Side-Chain Edits in a Nanobody Designed Against a Type III Secretion Co-chaperone

The target was an EscE/YscE/SsaE family type III secretion system needle protein co-chaperone, with the sequence: MTTNEHQRVMDELQALIDDTQQTLRRFETNGMDEQMPVDYEKLLDILDGAIKQQREHTQGMLSR

The starting binder was a nanobody with the sequence: QGQLVESGGGLVQPGGSLRLSCADAGSTFSFYDMGWYRQAPGKERELVARISTRGRTNYADFVKGRFTISRDNAKSTLYLQMNSLKPEDTAMYYCAKSVISGEAEARRIWGQGTRVTVSA

This is the structural model for those sequences.
Amino acid sequence: MTTNEHQRVMDELQALIDDTQQTLRRFETNGMDEQMPVDYEKLLDILDGAIKQQREHTQGMLSR
Amino acid sequence: QGQLVESGGGLVQPGGSLRLSCADAGSTFSFYDMGWYRQAPGKERELVARISTRGRTNYADFVKGRFTISRDNAKSTLYLQMNSLKPEDTAMYYCAKSVISGEAEARRIWGQGTRVTVSA
Repeated sequence: MTTNEHQRVMDELQALIDDTQQTLRRFETNGMDEQMPVDYEKLLDILDGAIKQQREHTQGMLSR
Repeated sequence: QGQLVESGGGLVQPGGSLRLSCADAGSTFSFYDMGWYRQAPGKERELVARISTRGRTNYADFVKGRFTISRDNAKSTLYLQMNSLKPEDTAMYYCAKSVISGEAEARRIWGQGTRVTVSA
């Protein structure tokens, strides 16, 4: 995977992270974290997984 | 322009079949719940089917037994198999992805759509 291909993946992961964080903020502001706890936990899992993948791609770029 | 590209639409006779595909060019497909929506002329866009990241499916009442949603995470592709098509199924068909499905999700990412026409 080239540096440009890594950067495209990083940008896509960042967009997912940003969208998930915005959704989490909406949940917390509106009390949906307590009223919809399964969806809230899903959002936390998505965020964690996307950040981990972003870190793995950064390591791949730097270790080359 | 989104990362989602629908295909497989066309003109088909009543009772016929079509298979719609939605390719996600990106690398994050497996994080999203996916859905098919349709919009007929002069009508609001409506849910057809959705599928969770884990494969749970939900269908609109009008679909029962005729359409099947599926996903292939390895190919980053969403499918809709449409059988027993009726003239009422004539619409623009869109795929969409979101981190949370359902009406509470305000930030769906949409494809450009593929046209399905059911007529003699």

The site was almost entirely helical. On the target, the hydrophobic Leu13, Leu16, Phe27, Leu43 and Ile46 lay among the charged Glu12, Asp19, Arg26, Asp39 and Lys42. The nanobody met this surface with two loops, CDR1 and CDR3. Residues are numbered sequentially along each chain, without an antibody numbering scheme. All structures and effects on binding came from computational prediction, and none was measured in a laboratory.

The starting design served as the initial running best. The first variant had phenylalanine in place of Tyr32, a CDR1 residue that rested against target Leu16. The edit was predicted to be neutral and was not kept. Phe32 made the same contact, and binder Ile100 gained one with target Phe27. The tyrosine hydroxyl apparently contributed little.

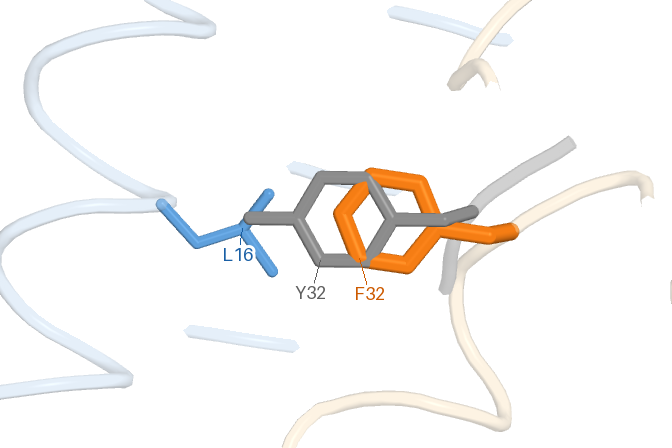
Phenylalanine in place of Tyr32 beside target Leu16, with the old side chain gray, the new one orange and target residues blue. Only one of the repeated predictions is pictured each time, with dashes for its possible hydrogen bonds; some don't hold up in repeat predictions, and the text doesn't count them.

Another variant put isoleucine in place of Tyr32, again changing the partner of target Leu16. Predicted binding was greatly reduced, and the nanobody could not be placed reliably on the target. Since phenylalanine had been tolerated, the position probably needed an aromatic ring.

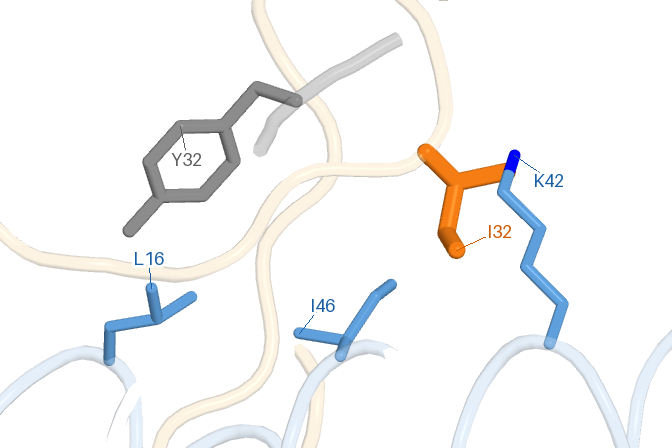
Isoleucine in place of Tyr32, overlaid on the earlier pose, with target Leu16, Lys42 and Ile46.

Aspartate was then tried in place of Thr28, which lay in CDR1 against target Glu12, Leu13 and Leu16. This was predicted to be strongly deleterious, and no dependable binding arrangement emerged. A carboxylate was likely a poor match for two leucines and a glutamate of the same charge.

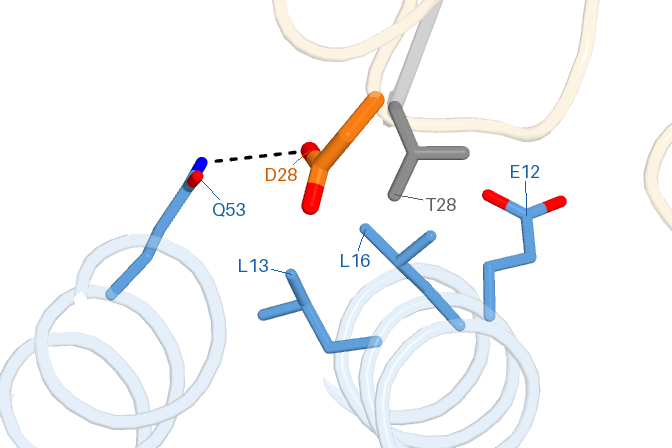
Aspartate in place of Thr28, with target Glu12, Leu13, Leu16 and Gln53.

The next variant had lysine in place of Gly26, a CDR1 residue that only grazed target Glu12. Predicted affinity increased greatly, and the variant became the running best. Lys26 lay against Glu12, while in CDR3 binder Arg107 came near target Arg26. Added contact surface and a positive charge near the glutamate may both have helped, although no salt bridge was seen there.

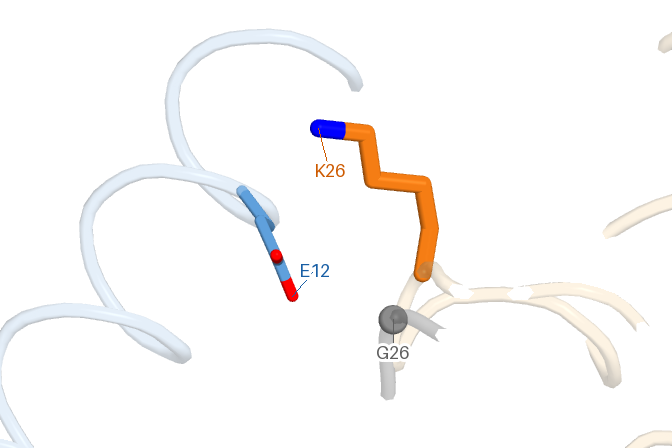
Lysine in place of Gly26, with target Glu12.

With Lys26 carried forward, glutamine was put in place of Phe31, whose CDR1 side chain touched target Leu16, Ile46, Gly49, Ala50 and Gln53. The variant was far inferior by the score and yielded no trustworthy complex. A flexible polar amide presumably could not stand in for a broad ring on this mostly nonpolar patch.

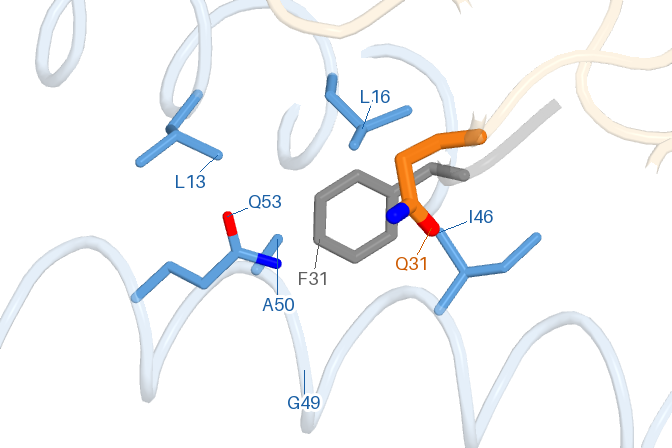
Glutamine in place of Phe31, with target Leu13, Leu16, Ile46, Gly49, Ala50 and Gln53.

Tryptophan was tried in place of Asp33, the CDR1 residue that formed a salt bridge with target Lys42. The edit was predicted to be severely damaging, and the nanobody's position became uncertain. Either the lost charge pair or the added bulk could have been responsible.

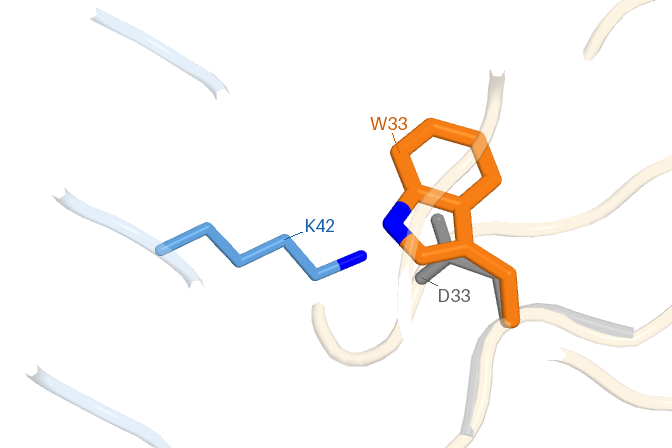
Tryptophan in place of Asp33, overlaid on the earlier pose, with target Lys42.

In CDR3, tryptophan was put in place of Arg107, which lay against target Arg26 despite their shared positive charge. Predicted affinity decreased sharply, and no reliable placement was found. Any relief from repulsion was apparently outweighed, perhaps because the rigid indole was hard to accommodate.

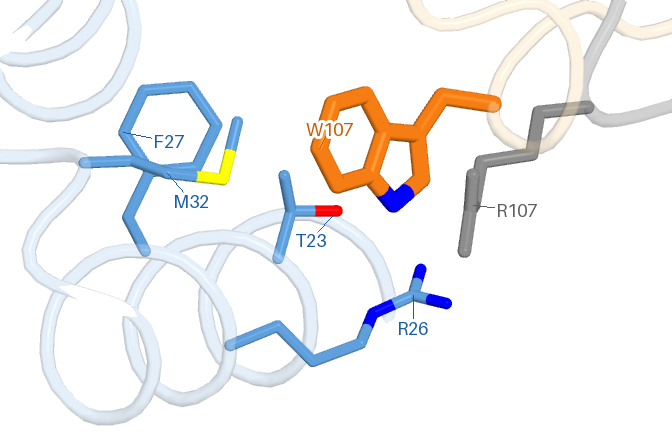
Tryptophan in place of Arg107, with target Thr23, Arg26, Phe27 and Met32.

The next edit put leucine in place of Val99, a CDR3 residue in contact with target Leu43 and Ile46. It was predicted to be beneficial and joined Lys26 in the running best. Leu99 kept both contacts and reached target Asp19 and Thr20, while binder Ile100 met target Phe27. One extra carbon probably let the side chain span more of the helical surface while remaining nonpolar.

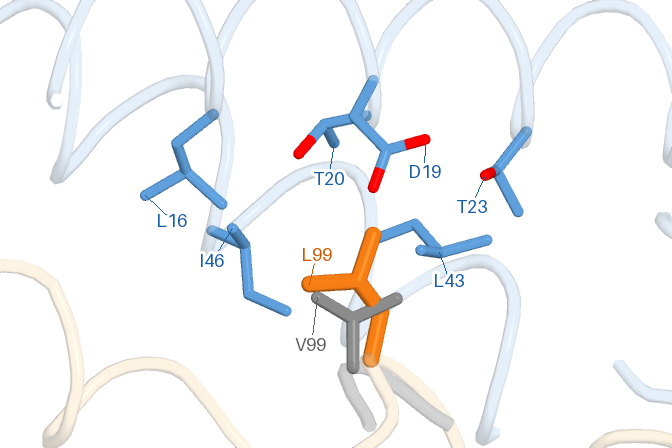
Leucine in place of Val99, with target Asp19, Thr20, Leu43 and Ile46.

Isoleucine was then put in place of Phe31, which now touched target Leu13 as well as Leu16, Ile46, Gly49, Ala50 and Gln53. Predicted binding was much reduced. Ile31 retained only Leu16. Nearby, binder Ser27 lost contact with target Val9, and binder Thr28 with target Glu12 and Leu13, suggesting that the ring had also helped to seat the loop.

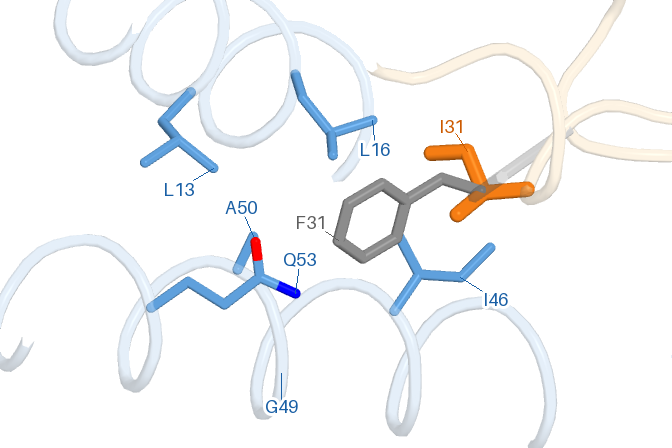
Isoleucine in place of Phe31, with target Leu13, Leu16, Ile46, Gly49, Ala50 and Gln53.

Leucine in place of Phe31 offered the same target patch another shape. This edit was predicted to be highly deleterious, leaving no well-defined complex. Hydrophobicity alone therefore seemed insufficient. Glycine and alanine leave a helix surface shallow, and a flat ring may have been particularly suited to covering target Gly49 and Ala50.

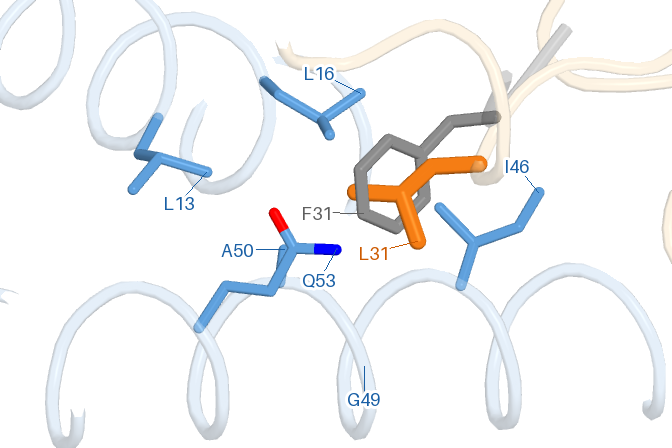
Leucine in place of Phe31, with target Leu13, Leu16, Ile46, Gly49, Ala50 and Gln53.

Tyrosine was tried in place of Leu99, which touched target Asp19, Thr20, Leu43 and Ile46. By the score, the variant was far inferior. Tyr99 contacted target Leu16, Asp19, Leu43 and Ile46 and formed hydrogen bonds with Asp19 and Thr23, plus a backbone hydrogen bond with Lys42. Binder Arg107 left target Arg26 for a salt bridge with Asp19, and binder Tyr32 lost target Leu16. The larger ring may have disturbed the surrounding fit more than its new bonds could repay.

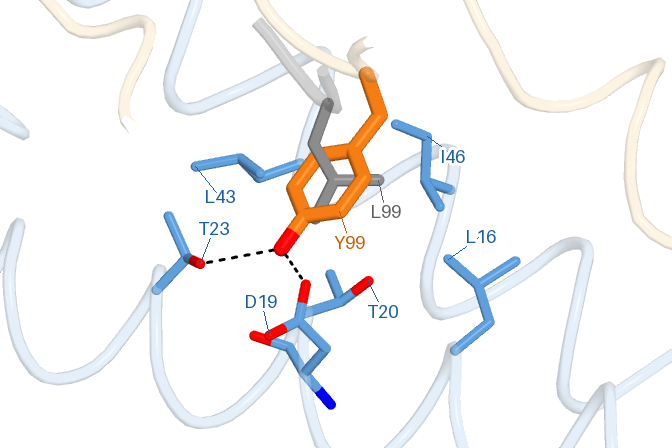
Tyrosine in place of Leu99, with target Leu16, Asp19, Thr20, Thr23, Leu43 and Ile46.

The next variant had phenylalanine in place of Ile100, which sat in CDR3 against target Phe27, Asp39 and Leu43. Predicted binding was improved, and this became the running best. Phe100 kept Phe27 and Asp39 and exchanged Leu43 for Thr23, while binder Phe31 lost target Leu13. Contact between the new ring and that of target Phe27 was a plausible source of the gain.

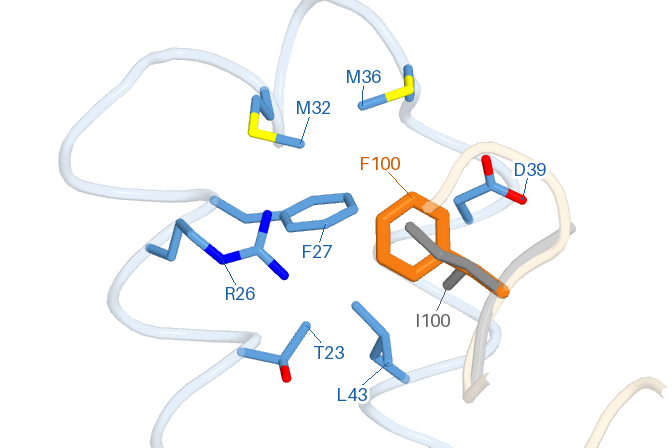
Phenylalanine in place of Ile100, with target Thr23, Phe27, Met36, Asp39 and Leu43.

Tyrosine was put in place of Ile109, a CDR3 residue with no consistent target contact. Predicted binding was essentially unchanged, so the running best kept isoleucine. Tyr109 formed a hydrogen bond with target Asp19, which binder Leu99 also touched in this variant. The new bond may merely have replaced one with water.

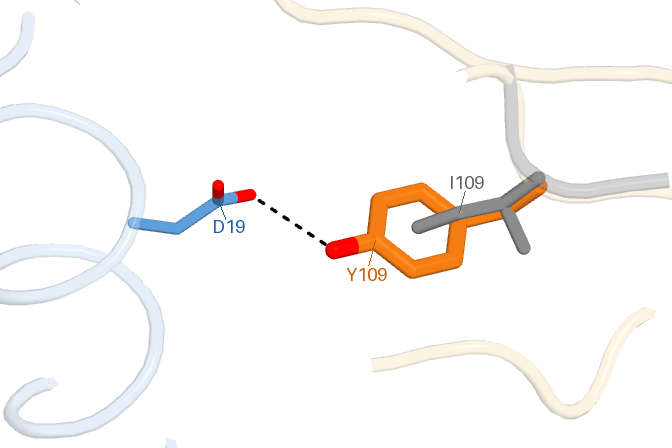
Tyrosine in place of Ile109, with target Asp19.

Serine was tried in place of Arg107, still the neighbor of target Arg26. The edit was predicted to be deleterious. Ser107 made no lasting contact, binder Glu103 lost a salt bridge with target Arg26, and binder Leu99 lost target Thr20. Binder Phe100 gained target Met36, and binder Leu99 and Ser101 gained backbone hydrogen bonds with target Lys42 and Asp39, respectively. These scattered changes suggested that CDR3 had settled into a less favorable position.

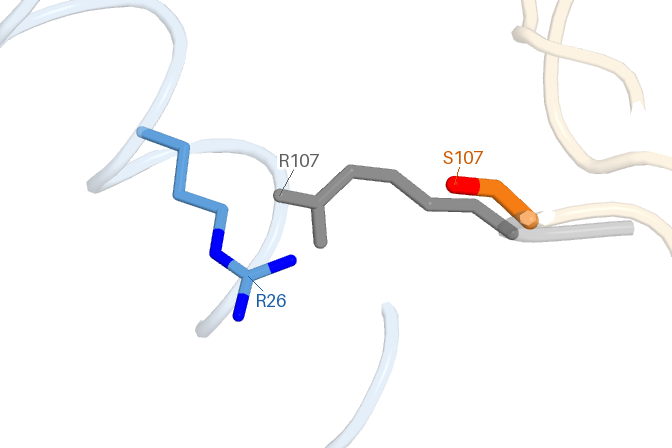
Serine in place of Arg107, with target Arg26.

Tyrosine in place of Leu99 was also tested with Phe100 present, where the leucine touched target Thr20, Leu43 and Ile46. Predicted affinity decreased greatly. Tyr99 lay against target Leu16, Leu43 and Ile46, with a hydrogen bond to Asp19 and a backbone one to Lys42. Binder Phe31 regained target Leu13, but binder Phe100 lost target Thr23, and the bridge from binder Glu103 to target Arg26 disappeared. In both backgrounds, tyrosine seemed to fit only at its neighbors' expense.

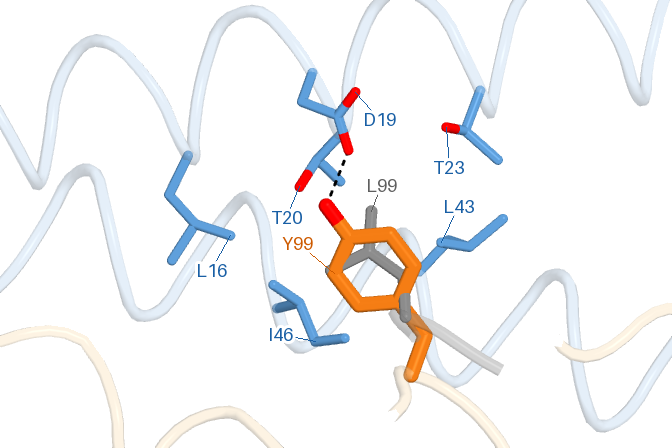
Tyrosine in place of Leu99, with target Leu16, Asp19, Thr20, Thr23, Leu43 and Ile46.

Leucine in place of Arg107 put a nonpolar side chain where arginine had met target Arg26. The variant was inferior by the score. Leu107 only brushed Arg26. As with serine, binder Phe100 gained target Met36, binder Leu99 lost target Thr20, and binder Glu103 lost its salt bridge. Arginine may thus have supported a loop arrangement that none of its three replacements preserved, although the contacts did not show how.

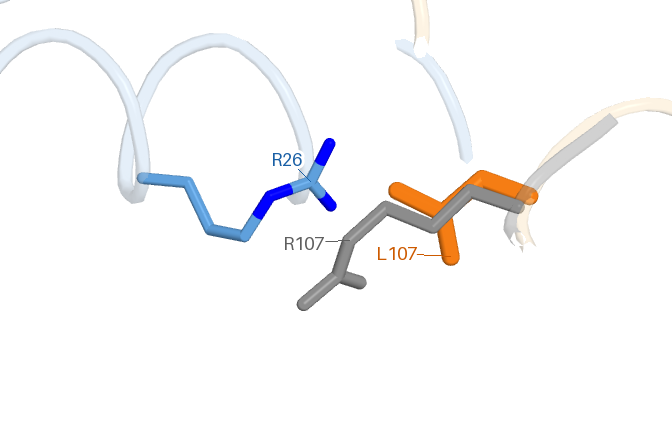
Leucine in place of Arg107, with target Arg26.

Glutamine was put in place of Phe100, which touched target Thr23, Phe27 and Asp39. This was predicted to be very damaging. Gln100 retained only Phe27. Both isoleucine and phenylalanine had covered more of the target, suggesting a need for nonpolar bulk here.

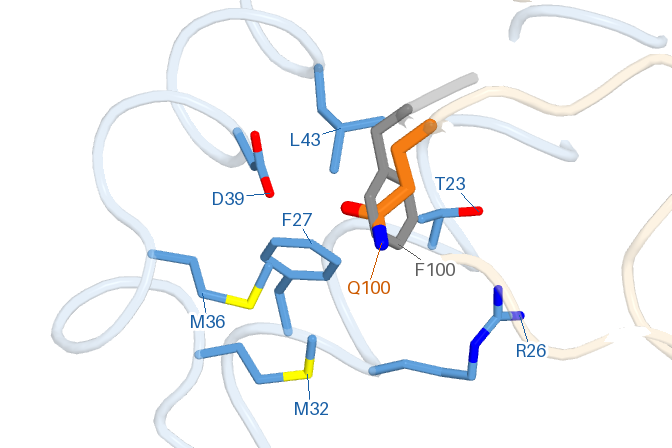
Glutamine in place of Phe100, with target Thr23, Phe27, Met36, Asp39 and Leu43.

The best design overall had lysine in place of Gly26, leucine in place of Val99 and phenylalanine in place of Ile100. It was far superior to the start by the score, and its interface was predicted with confidence. Its sequence was: QGQLVESGGGLVQPGGSLRLSCADAKSTFSFYDMGWYRQAPGKERELVARISTRGRTNYADFVKGRFTISRDNAKSTLYLQMNSLKPEDTAMYYCAKSLFSGEAEARRIWGQGTRVTVSA

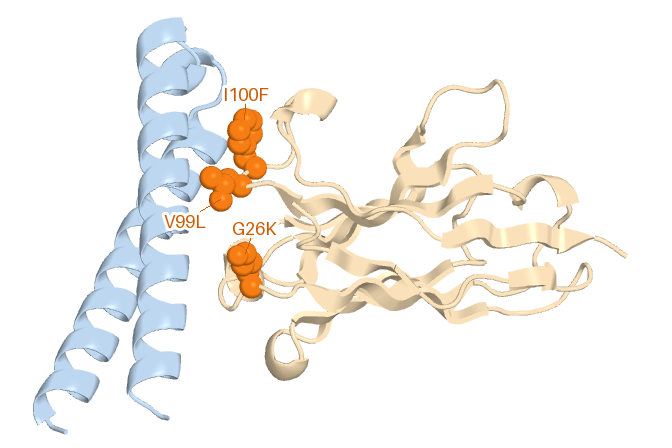
The whole final complex, with the target pale blue, the binder pale orange and side chains that differ from the start as orange spheres.

Against this target, the predictions favored close-fitting nonpolar contacts bordered by complementary charges. In CDR1, this meant phenylalanine at 31 over target Leu16, Ile46, Gly49 and Ala50, an aromatic ring at 32, and threonine at 28 against target Leu13 and Leu16. Around them, binder Lys26 and the hydrogen-bonding Ser27 met target Glu12, and binder Asp33 paired with target Lys42. In CDR3, they favored leucine at 99 against target Leu43 and Ile46, phenylalanine at 100 against target Phe27, and arginine at 107, alongside the salt bridge from binder Glu103 to target Arg26.

The predictions disfavored aliphatic replacements for the rings at 31 and 32, glutamine at 31 or 100, aspartate at 28, tryptophan at 33 and tyrosine at 99. They also gave no reward for adding hydrogen bonds at 99 or 109, or for removing the apparent charge conflict at 107.